Engineer: What is the target, and how does the starting antibody Fv sit on it? I have these sequences.

Target, a GTP-binding protein from Alphaproteobacteria, possibly a single domain of it: MTHIAQHLHDAFPEHSALIATLKIDDAHFQGLAEDFDALDQAIVHAEAGDDPATYERIEAMKKERLALLDTVAAYLAGKV

Starting design: VH: EVTLKESGPALVKPTQTLTLTCTFSGFFLDYPIKAAGWIRQPPGKALEWLANIEFDDEKSYNPSLKNRLTISKDTSKNQVVLTMTNMDPVDTATYYCARTVVGFFRVWGQGTMVTVSS VL: DIQMTQSPSSLSASVGDRVTITCLASEDINNYLAWYQQKPGKAPKLLIYAASTLRSGVPSRFSGSGSGTDYTLTISSLQPEDFATYYCQQAYTVPLTFGGGTKVEIK

Co-folded model of the target and the binder:
Amino acid sequence: MTHIAQHLHDAFPEHSALIATLKIDDAHFQGLAEDFDALDQAIVHAEAGDDPATYERIEAMKKERLALLDTVAAYLAGKV
Amino acid sequence: EVTLKESGPALVKPTQTLTLTCTFSGFFLDYPIKAAGWIRQPPGKALEWLANIEFDDEKSYNPSLKNRLTISKDTSKNQVVLTMTNMDPVDTATYYCARTVVGFFRVWGQGTMVTVSS
Amino acid sequence: DIQMTQSPSSLSASVGDRVTITCLASEDINNYLAWYQQKPGKAPKLLIYAASTLRSGVPSRFSGSGSGTDYTLTISSLQPEDFATYYCQQAYTVPLTFGGGTKVEIK
């Protein structure tokens, strides 16, 4: 796995083992992780100049990524 | 996991306004709705995108229908609402709500059939 | 608006066959492409997003490929549960648009 694909683990280093477990065993968390990966990949594509997406679309995606990270944080807190 | 369910009238008369509600339910009911959209499918025909509403309330509409469509969300009720004015028999279709990320529709409701006839 | 042309519109195949469905976009969509499976009376189900990324839980016999305007869904060995209608959809720009669908039927 590339360093870019591990951003979720990087955001929650204190939960790295829990995240690895939930990605395998928890269907709801699998959905959250997939959403994060899709969104993060889209942002990386747009910023690298591979995608002529507008500045507004990139900013909207970044805001959604932050909201998704807040959701993940709350979910992880509920599992500790 | 999050599930979605469409609700609204099964029968609408021509010229009436259709209001459809998508209710999100599941393990994370206490957290805000991210982004959602509406797609319809006439019987035996292809899927047609109607509207999306994003996390930050940015809205987008199918331009062939945009004067007829309004999308809104109520995070406190876990709902997304679609209103479509001036219904016509050609609007007879199954209407789906779906959760979206980057315009990909990841989780769909079961759909609700809306028939427009007199 | 970006038009999505899907071919074939229908095909007949046997269990075990390799099935290929194509989707042509009227302009470059930079891999913002999804594939959905829909069975009669059911909602569509996302199989593949970003042209080639398999959704979690989707069997590995499904694969997506392509770039630019030309995209392909492949089922390497058709199973009984794969008889369905398949749709492509671009997520590059508004309005979001779907292909016309490909019905995969039992031969």

Analyst: The structures and binding effects are all computed rather than measured, so they may be mistaken. H: and L: mark the binder's heavy and light chains, and residues without a prefix belong to the target. Numbering is sequential along each chain and follows no antibody scheme.

The Fv lies across a largely helical surface rich in acidic residues. In CDR-H3, H:R99 forms a salt bridge with D35, H:R106 pairs with E34 and D35, H:V101 rests against D35, and H:V102 meets L39 and A42. To one side, H:F28 contacts H28, L32 and Y75, while H:F55 lies against E64 and A67, and H:E54 sits near the like charge of E64. On the light chain, L:R55 pairs with E34, L:N30 and L:Y32 reach the loop around D51, and the CDR-L3 backbone hydrogen-bonds to R57.

Engineer: What does L:N30R/L:R55N do, in CDR-L1 and CDR-L2?

Analyst: Predicted affinity falls, so the starting design remains the current lead. L:N30 hydrogen-bonds to the backbone of D50 and touches D51, and L:R55 supplies a positive partner for E34. The mutant cannot be placed reliably on the target, so its contacts are unknown. Losing the salt bridge is a plausible cost, but the effects of the two substitutions cannot be separated.

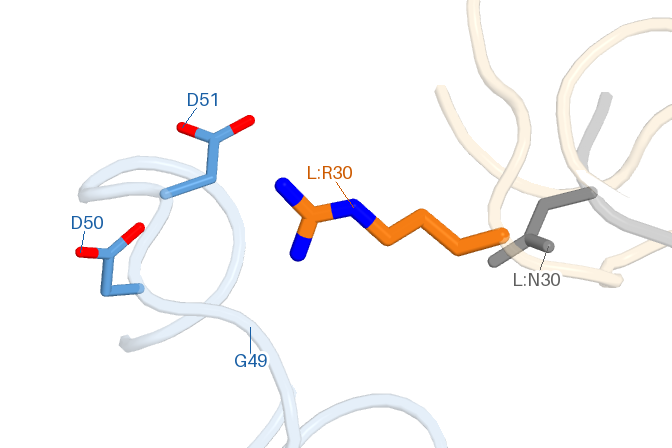
L:N30R beside G49, D50 and D51, with the old side chain in gray, the new one in orange and target residues in blue. Each close-up shows one of several predicted models, with close polar atoms joined by dashes; a bond that most other predictions lack is treated as absent in the text.

Engineer: How about L:A91S in CDR-L3?

Analyst: Predicted affinity holds about level, and the substitution is not kept. L:A91 hydrogen-bonds to R57 through its backbone, whereas serine only grazes that residue. Elsewhere, H:F28 loses touch with H28. The added hydroxyl appears to find no useful partner.

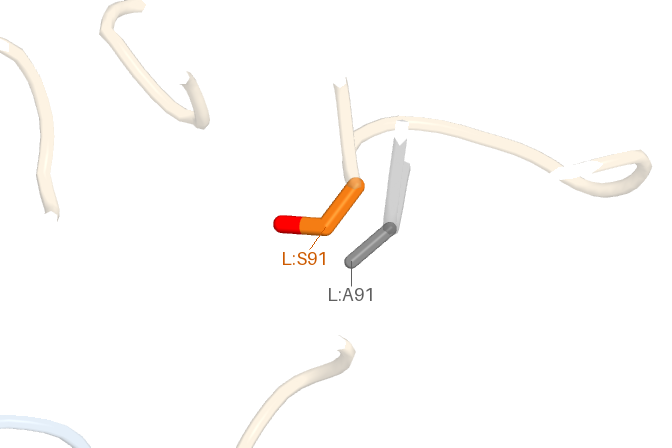
L:A91S, with no target residue close enough to be drawn.

Engineer: And H:V101H in CDR-H3?

Analyst: Here predicted affinity falls, and valine stays. H:V101 sits against D35, but no dependable binding arrangement emerges with histidine. The larger, more polar ring may not fit the space that valine occupies, though there are no new contacts to confirm this.

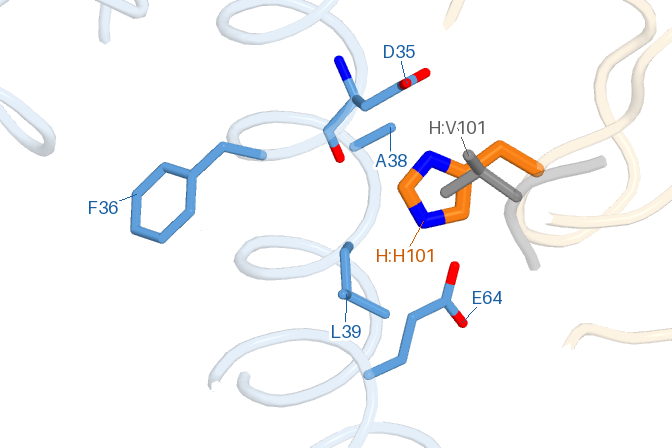
H:V101H among D35, F36, A38, L39 and E64.

Engineer: What comes of H:F28Y/H:Y31L, both in CDR-H1?

Analyst: There is little change in predicted affinity, so neither is carried forward. H:F28 lies against H28, L32 and Y75. Tyrosine keeps only Y75 of those and reaches K79, with which it forms a hydrogen bond. H:Y31 has no consistent partner, while leucine there touches T71. Further away, H:R106 bonds to the backbone of G31 and L:N30 engages H45. The gains and losses may simply cancel.

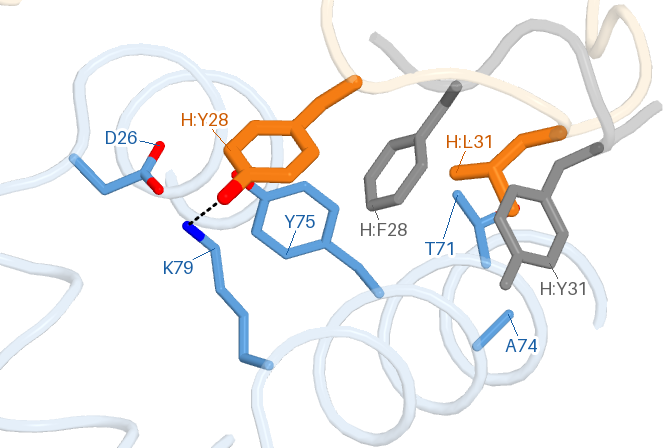
H:F28Y/H:Y31L near T71, A74, Y75 and K79, with the old binder overlaid on the new pose.

Engineer: What about H:K34V in the same loop?

Analyst: Predicted affinity is again about the same, and the starting design is still the current lead. The lysine only brushes E64 and T71, and valine makes no lasting contact. Other parts of the interface shift: H:V102 gains M61 and a backbone hydrogen bond to R57, L:N30 bonds to H45, and both L:N30 and L:Y32 let go of D51. In this mutant, that rearrangement brings no net benefit.

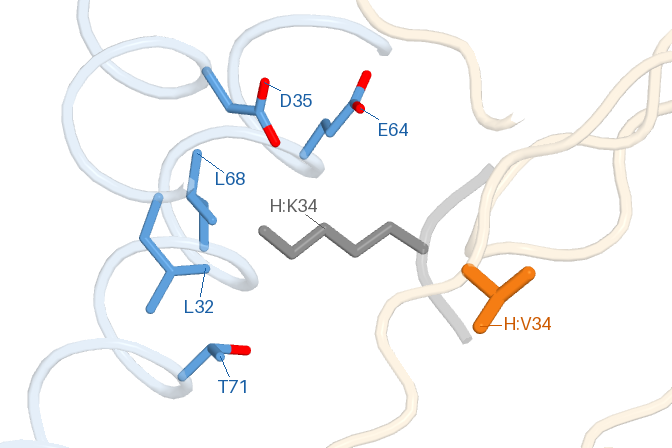
H:K34V with L32, D35, E64, L68 and T71.

Engineer: How does L:Y32F in CDR-L1 fare?

Analyst: Predicted affinity rises, and this mutant becomes the current lead. Tyrosine leans on D51 and hydrogen-bonds to it. Phenylalanine, lacking the hydroxyl, settles against A42, A46, R57 and M61. H:V102 also gains M61 and the backbone bond to R57, and L:N31 meets H45, while light-chain contacts with D51 and P52 loosen. A likely reading is that the ring does more against the largely nonpolar helical patch than when tied to the loop.

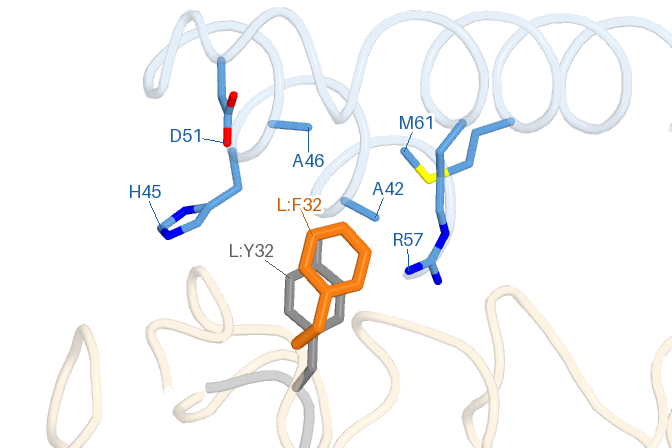
L:Y32F amid A42, H45, A46, D51, R57 and M61.

Engineer: On that background, what does H:R99Y in CDR-H3 do?

Analyst: Predicted affinity rises sharply, so the current lead now carries L:Y32F/H:R99Y. Arginine's salt bridge to D35 gives way to a tyrosine that both hydrogen-bonds to D35 and lies against it. H:V102 adds A38, H:R106 adds G31 and L:N30 touches H45, although H:R106 loses its salt bridge to E34 and L:F32 loses A46 and M61. Tyrosine may help seat CDR-H3 in this particular setting, but the contacts do not fully explain so large a gain.

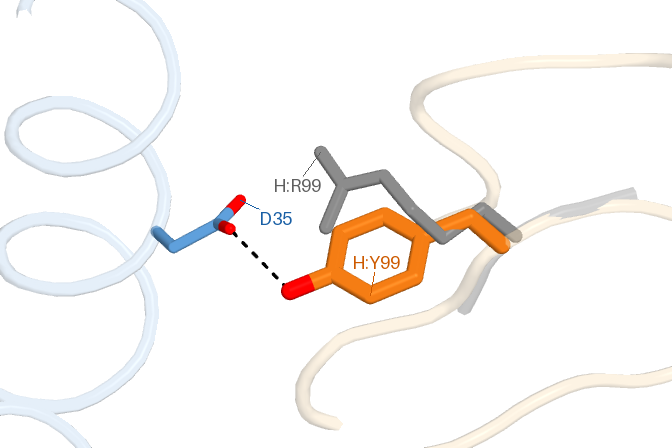
H:R99Y next to D35.

Engineer: What happens with H:P32E in CDR-H1?

Analyst: Predicted affinity falls, and the current lead is unchanged. Proline has no stable contact with the target, whereas glutamate hydrogen-bonds to H28. Across the interface, however, L:N30 no longer rests against H45, nor L:Y49 against D37. Reaching H28 from this version of the loop may come at the light chain's expense.

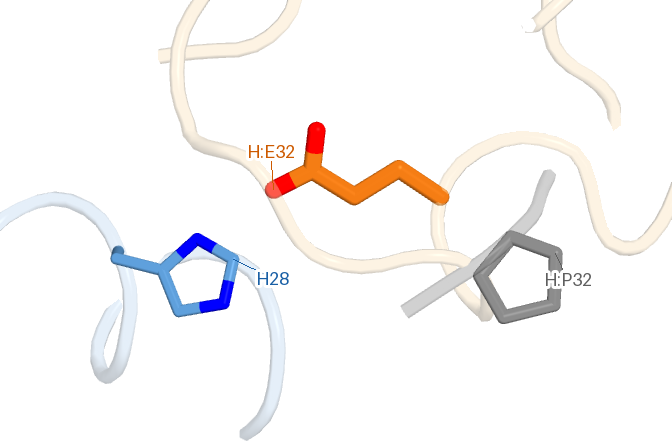
H:P32E beside H28, with the old binder superimposed on the new pose.

Engineer: And H:V102I in CDR-H3?

Analyst: Predicted affinity falls steeply, so valine is retained. H:V102 nestles among A38, L39, A42 and M61, with its backbone bonded to R57. With isoleucine, the modelled complex is too uncertain to read. Since isoleucine is only one methylene larger, the result suggests a site with very little spare room.

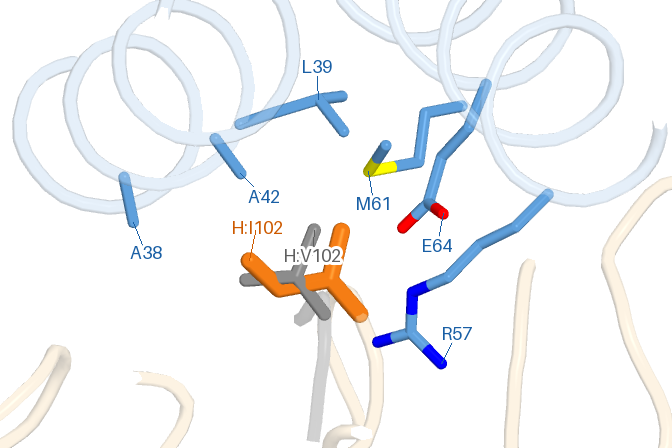
H:V102I surrounded by A38, L39, A42, R57, M61 and E64.

Engineer: What about H:V102P at the same position?

Analyst: That also brings a large fall in predicted affinity and is set aside. Of valine's partners, proline keeps only L39, and the backbone bond to R57 disappears. L:N30 also slips from H45. Proline's ring restricts the backbone and presents a different shape, so this site seems to need a precise fit as well as a nonpolar side chain.

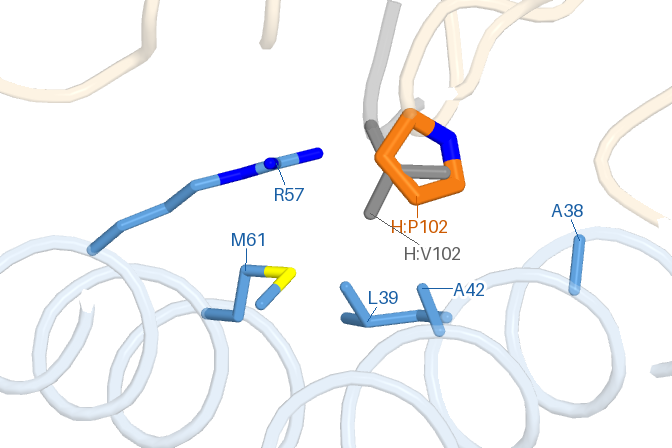
H:V102P with A38, L39, A42, R57 and M61.

Engineer: How does H:L29N/H:P32E in CDR-H1 turn out?

Analyst: Predicted affinity rises, and both substitutions join the current lead. Neither position holds a steady target contact before or after, and the only addition is H:F28 against A74, so the contacts explain little. H:P32E alone is unfavorable on the same background, which means H:L29N helps when the glutamate is present. Whether it would help by itself is unknown. One possibility is that the pair changes the loop's preferred shape.

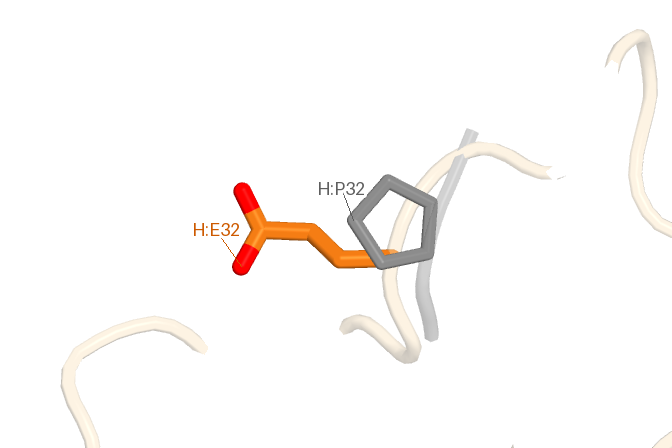
The H:P32E substitution of H:L29N/H:P32E, with no target residue near enough to be drawn.

Engineer: What does L:F32Y do in CDR-L1 at this point?

Analyst: Predicted affinity falls, so phenylalanine stays. L:F32 lies against A42 and R57. Tyrosine keeps A42 but trades R57 for D51, to which it hydrogen-bonds again. Meanwhile, H:V102 loses M61 and its bond to R57, and L:N30 loses its bond to the backbone of H45. This agrees with the earlier comparison: the hydroxyl appears to draw the ring toward the loop at a cost to the helical contacts.

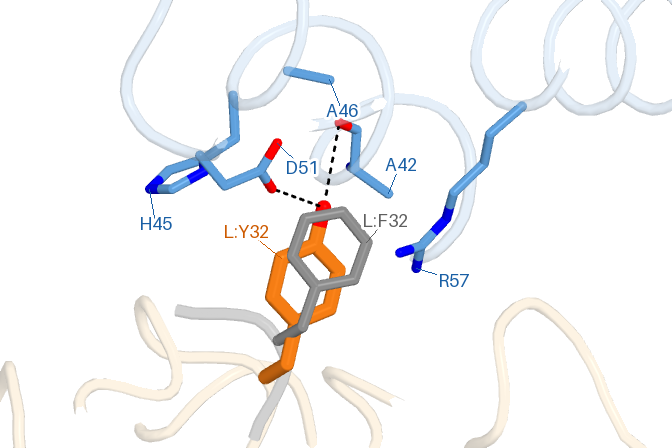
L:F32Y near A42, H45, A46, D51 and R57.

Engineer: And L:N31K/L:A50D, in CDR-L1 and CDR-L2?

Analyst: With this pair predicted affinity falls, and neither is adopted. Lysine touches H45 just as L:N31 does, and aspartate touches Q41 just as L:A50 does, so the contacts offer no explanation. An extra carboxylate facing an acidic target could be unfavorable, but either substitution might be responsible.

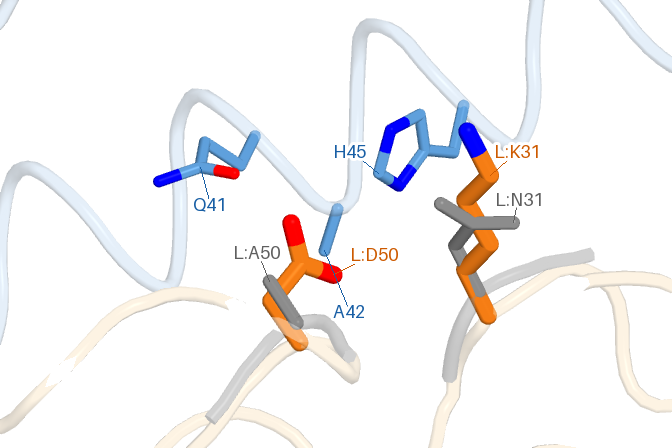
L:N31K/L:A50D alongside Q41, A42 and H45.

Engineer: What is the effect of L:N31T in CDR-L1?

Analyst: Predicted affinity barely moves, and the current lead keeps its asparagine. L:N31 rests against H45, whereas threonine hydrogen-bonds to it. The backbone of H:E1 gains a bond to H28, and L:A50 loses Q41. Either small polar residue seems acceptable here.

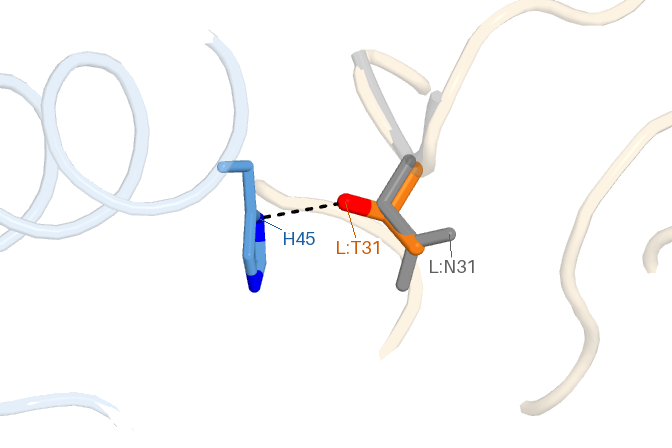
L:N31T beside H45.

Engineer: How about H:Y99R in CDR-H3?

Analyst: Predicted affinity rises, making this mutant the current lead. Tyrosine's hydrogen bond and close contact with D35 are replaced by the original salt bridge. H:N29 now touches and hydrogen-bonds to T71, H:E1 meets A27, and H:E54 is no longer close to E64, though H:F55 loses K63 and H:V101 loses L39.

The preference at this position has therefore reversed, and the backgrounds of the two comparisons differ only by H:L29N/H:P32E. The altered CDR-H1 may let the Fv sit in a way that suits arginine, so neither side chain is better in every setting.

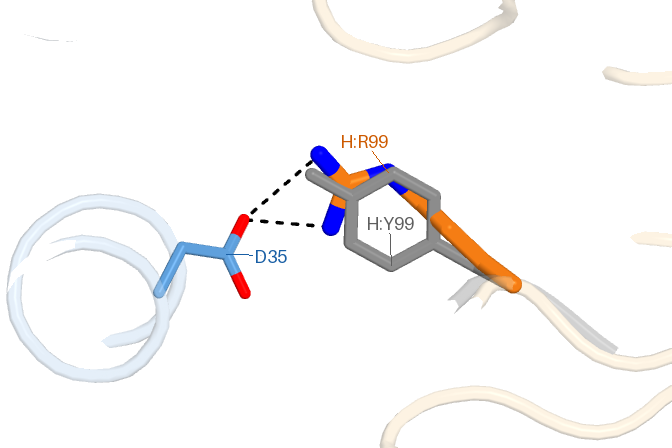
H:Y99R next to D35.

Engineer: Which design ranks highest overall?

Analyst: The one carrying H:L29N/H:P32E/L:Y32F, with H:R99 as in the starting sequence. Its predicted affinity is far above that of the start, and its interface is modelled with confidence.

Its sequence is: VH: EVTLKESGPALVKPTQTLTLTCTFSGFFNDYEIKAAGWIRQPPGKALEWLANIEFDDEKSYNPSLKNRLTISKDTSKNQVVLTMTNMDPVDTATYYCARTVVGFFRVWGQGTMVTVSS VL: DIQMTQSPSSLSASVGDRVTITCLASEDINNFLAWYQQKPGKAPKLLIYAASTLRSGVPSRFSGSGSGTDYTLTISSLQPEDFATYYCQQAYTVPLTFGGGTKVEIK

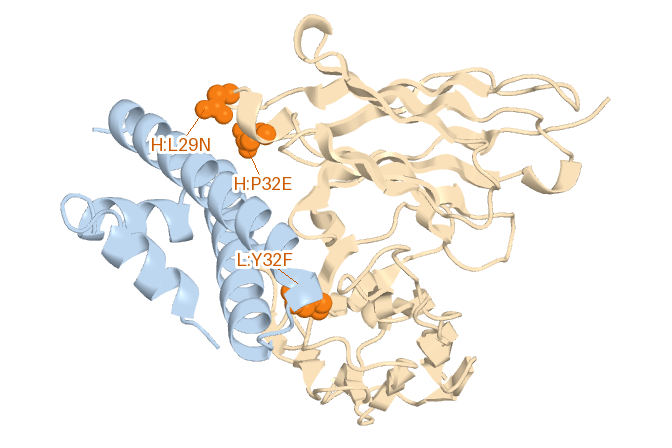
The whole final complex, with the target in pale blue, the binder in pale orange and side chains that differ from the start as orange spheres.

Engineer: So what does this target want from a binder?

Analyst: The predictions favor a close nonpolar fit on the helical patch formed by A38, L39, A42 and M61. H:V102 provides it, with L:F32 alongside against A42 and R57. R57 also takes hydrogen bonds from the backbones of H:V102, L:A91 and L:Y92.

They also favor charged or hydrogen-bonding partners for the acidic stretch. In the best design, H:R99 and H:R106 pair with D35, L:R55 pairs with E34, and L:Y49 bonds to D37. The choice between H:R99 and H:Y99 depends on CDR-H1, so those sites are best judged together. With arginine, the favored loop places H:N29 on T71, H:E32 on H28 and L32, and the aromatic H:F28 and H:Y31 along the helix from E64 to Y75. Near H45, either L:N31 or L:T31 serves.

The predictions argue against isoleucine or proline in place of H:V102, histidine in place of H:V101, a hydroxyl on L:F32, and H:P32E without H:L29N. The charge-changing pairs L:N30R/L:R55N and L:N31K/L:A50D are also disfavored. An added hydrogen bond does not by itself raise predicted affinity on this target, so weigh each one against the contacts lost elsewhere.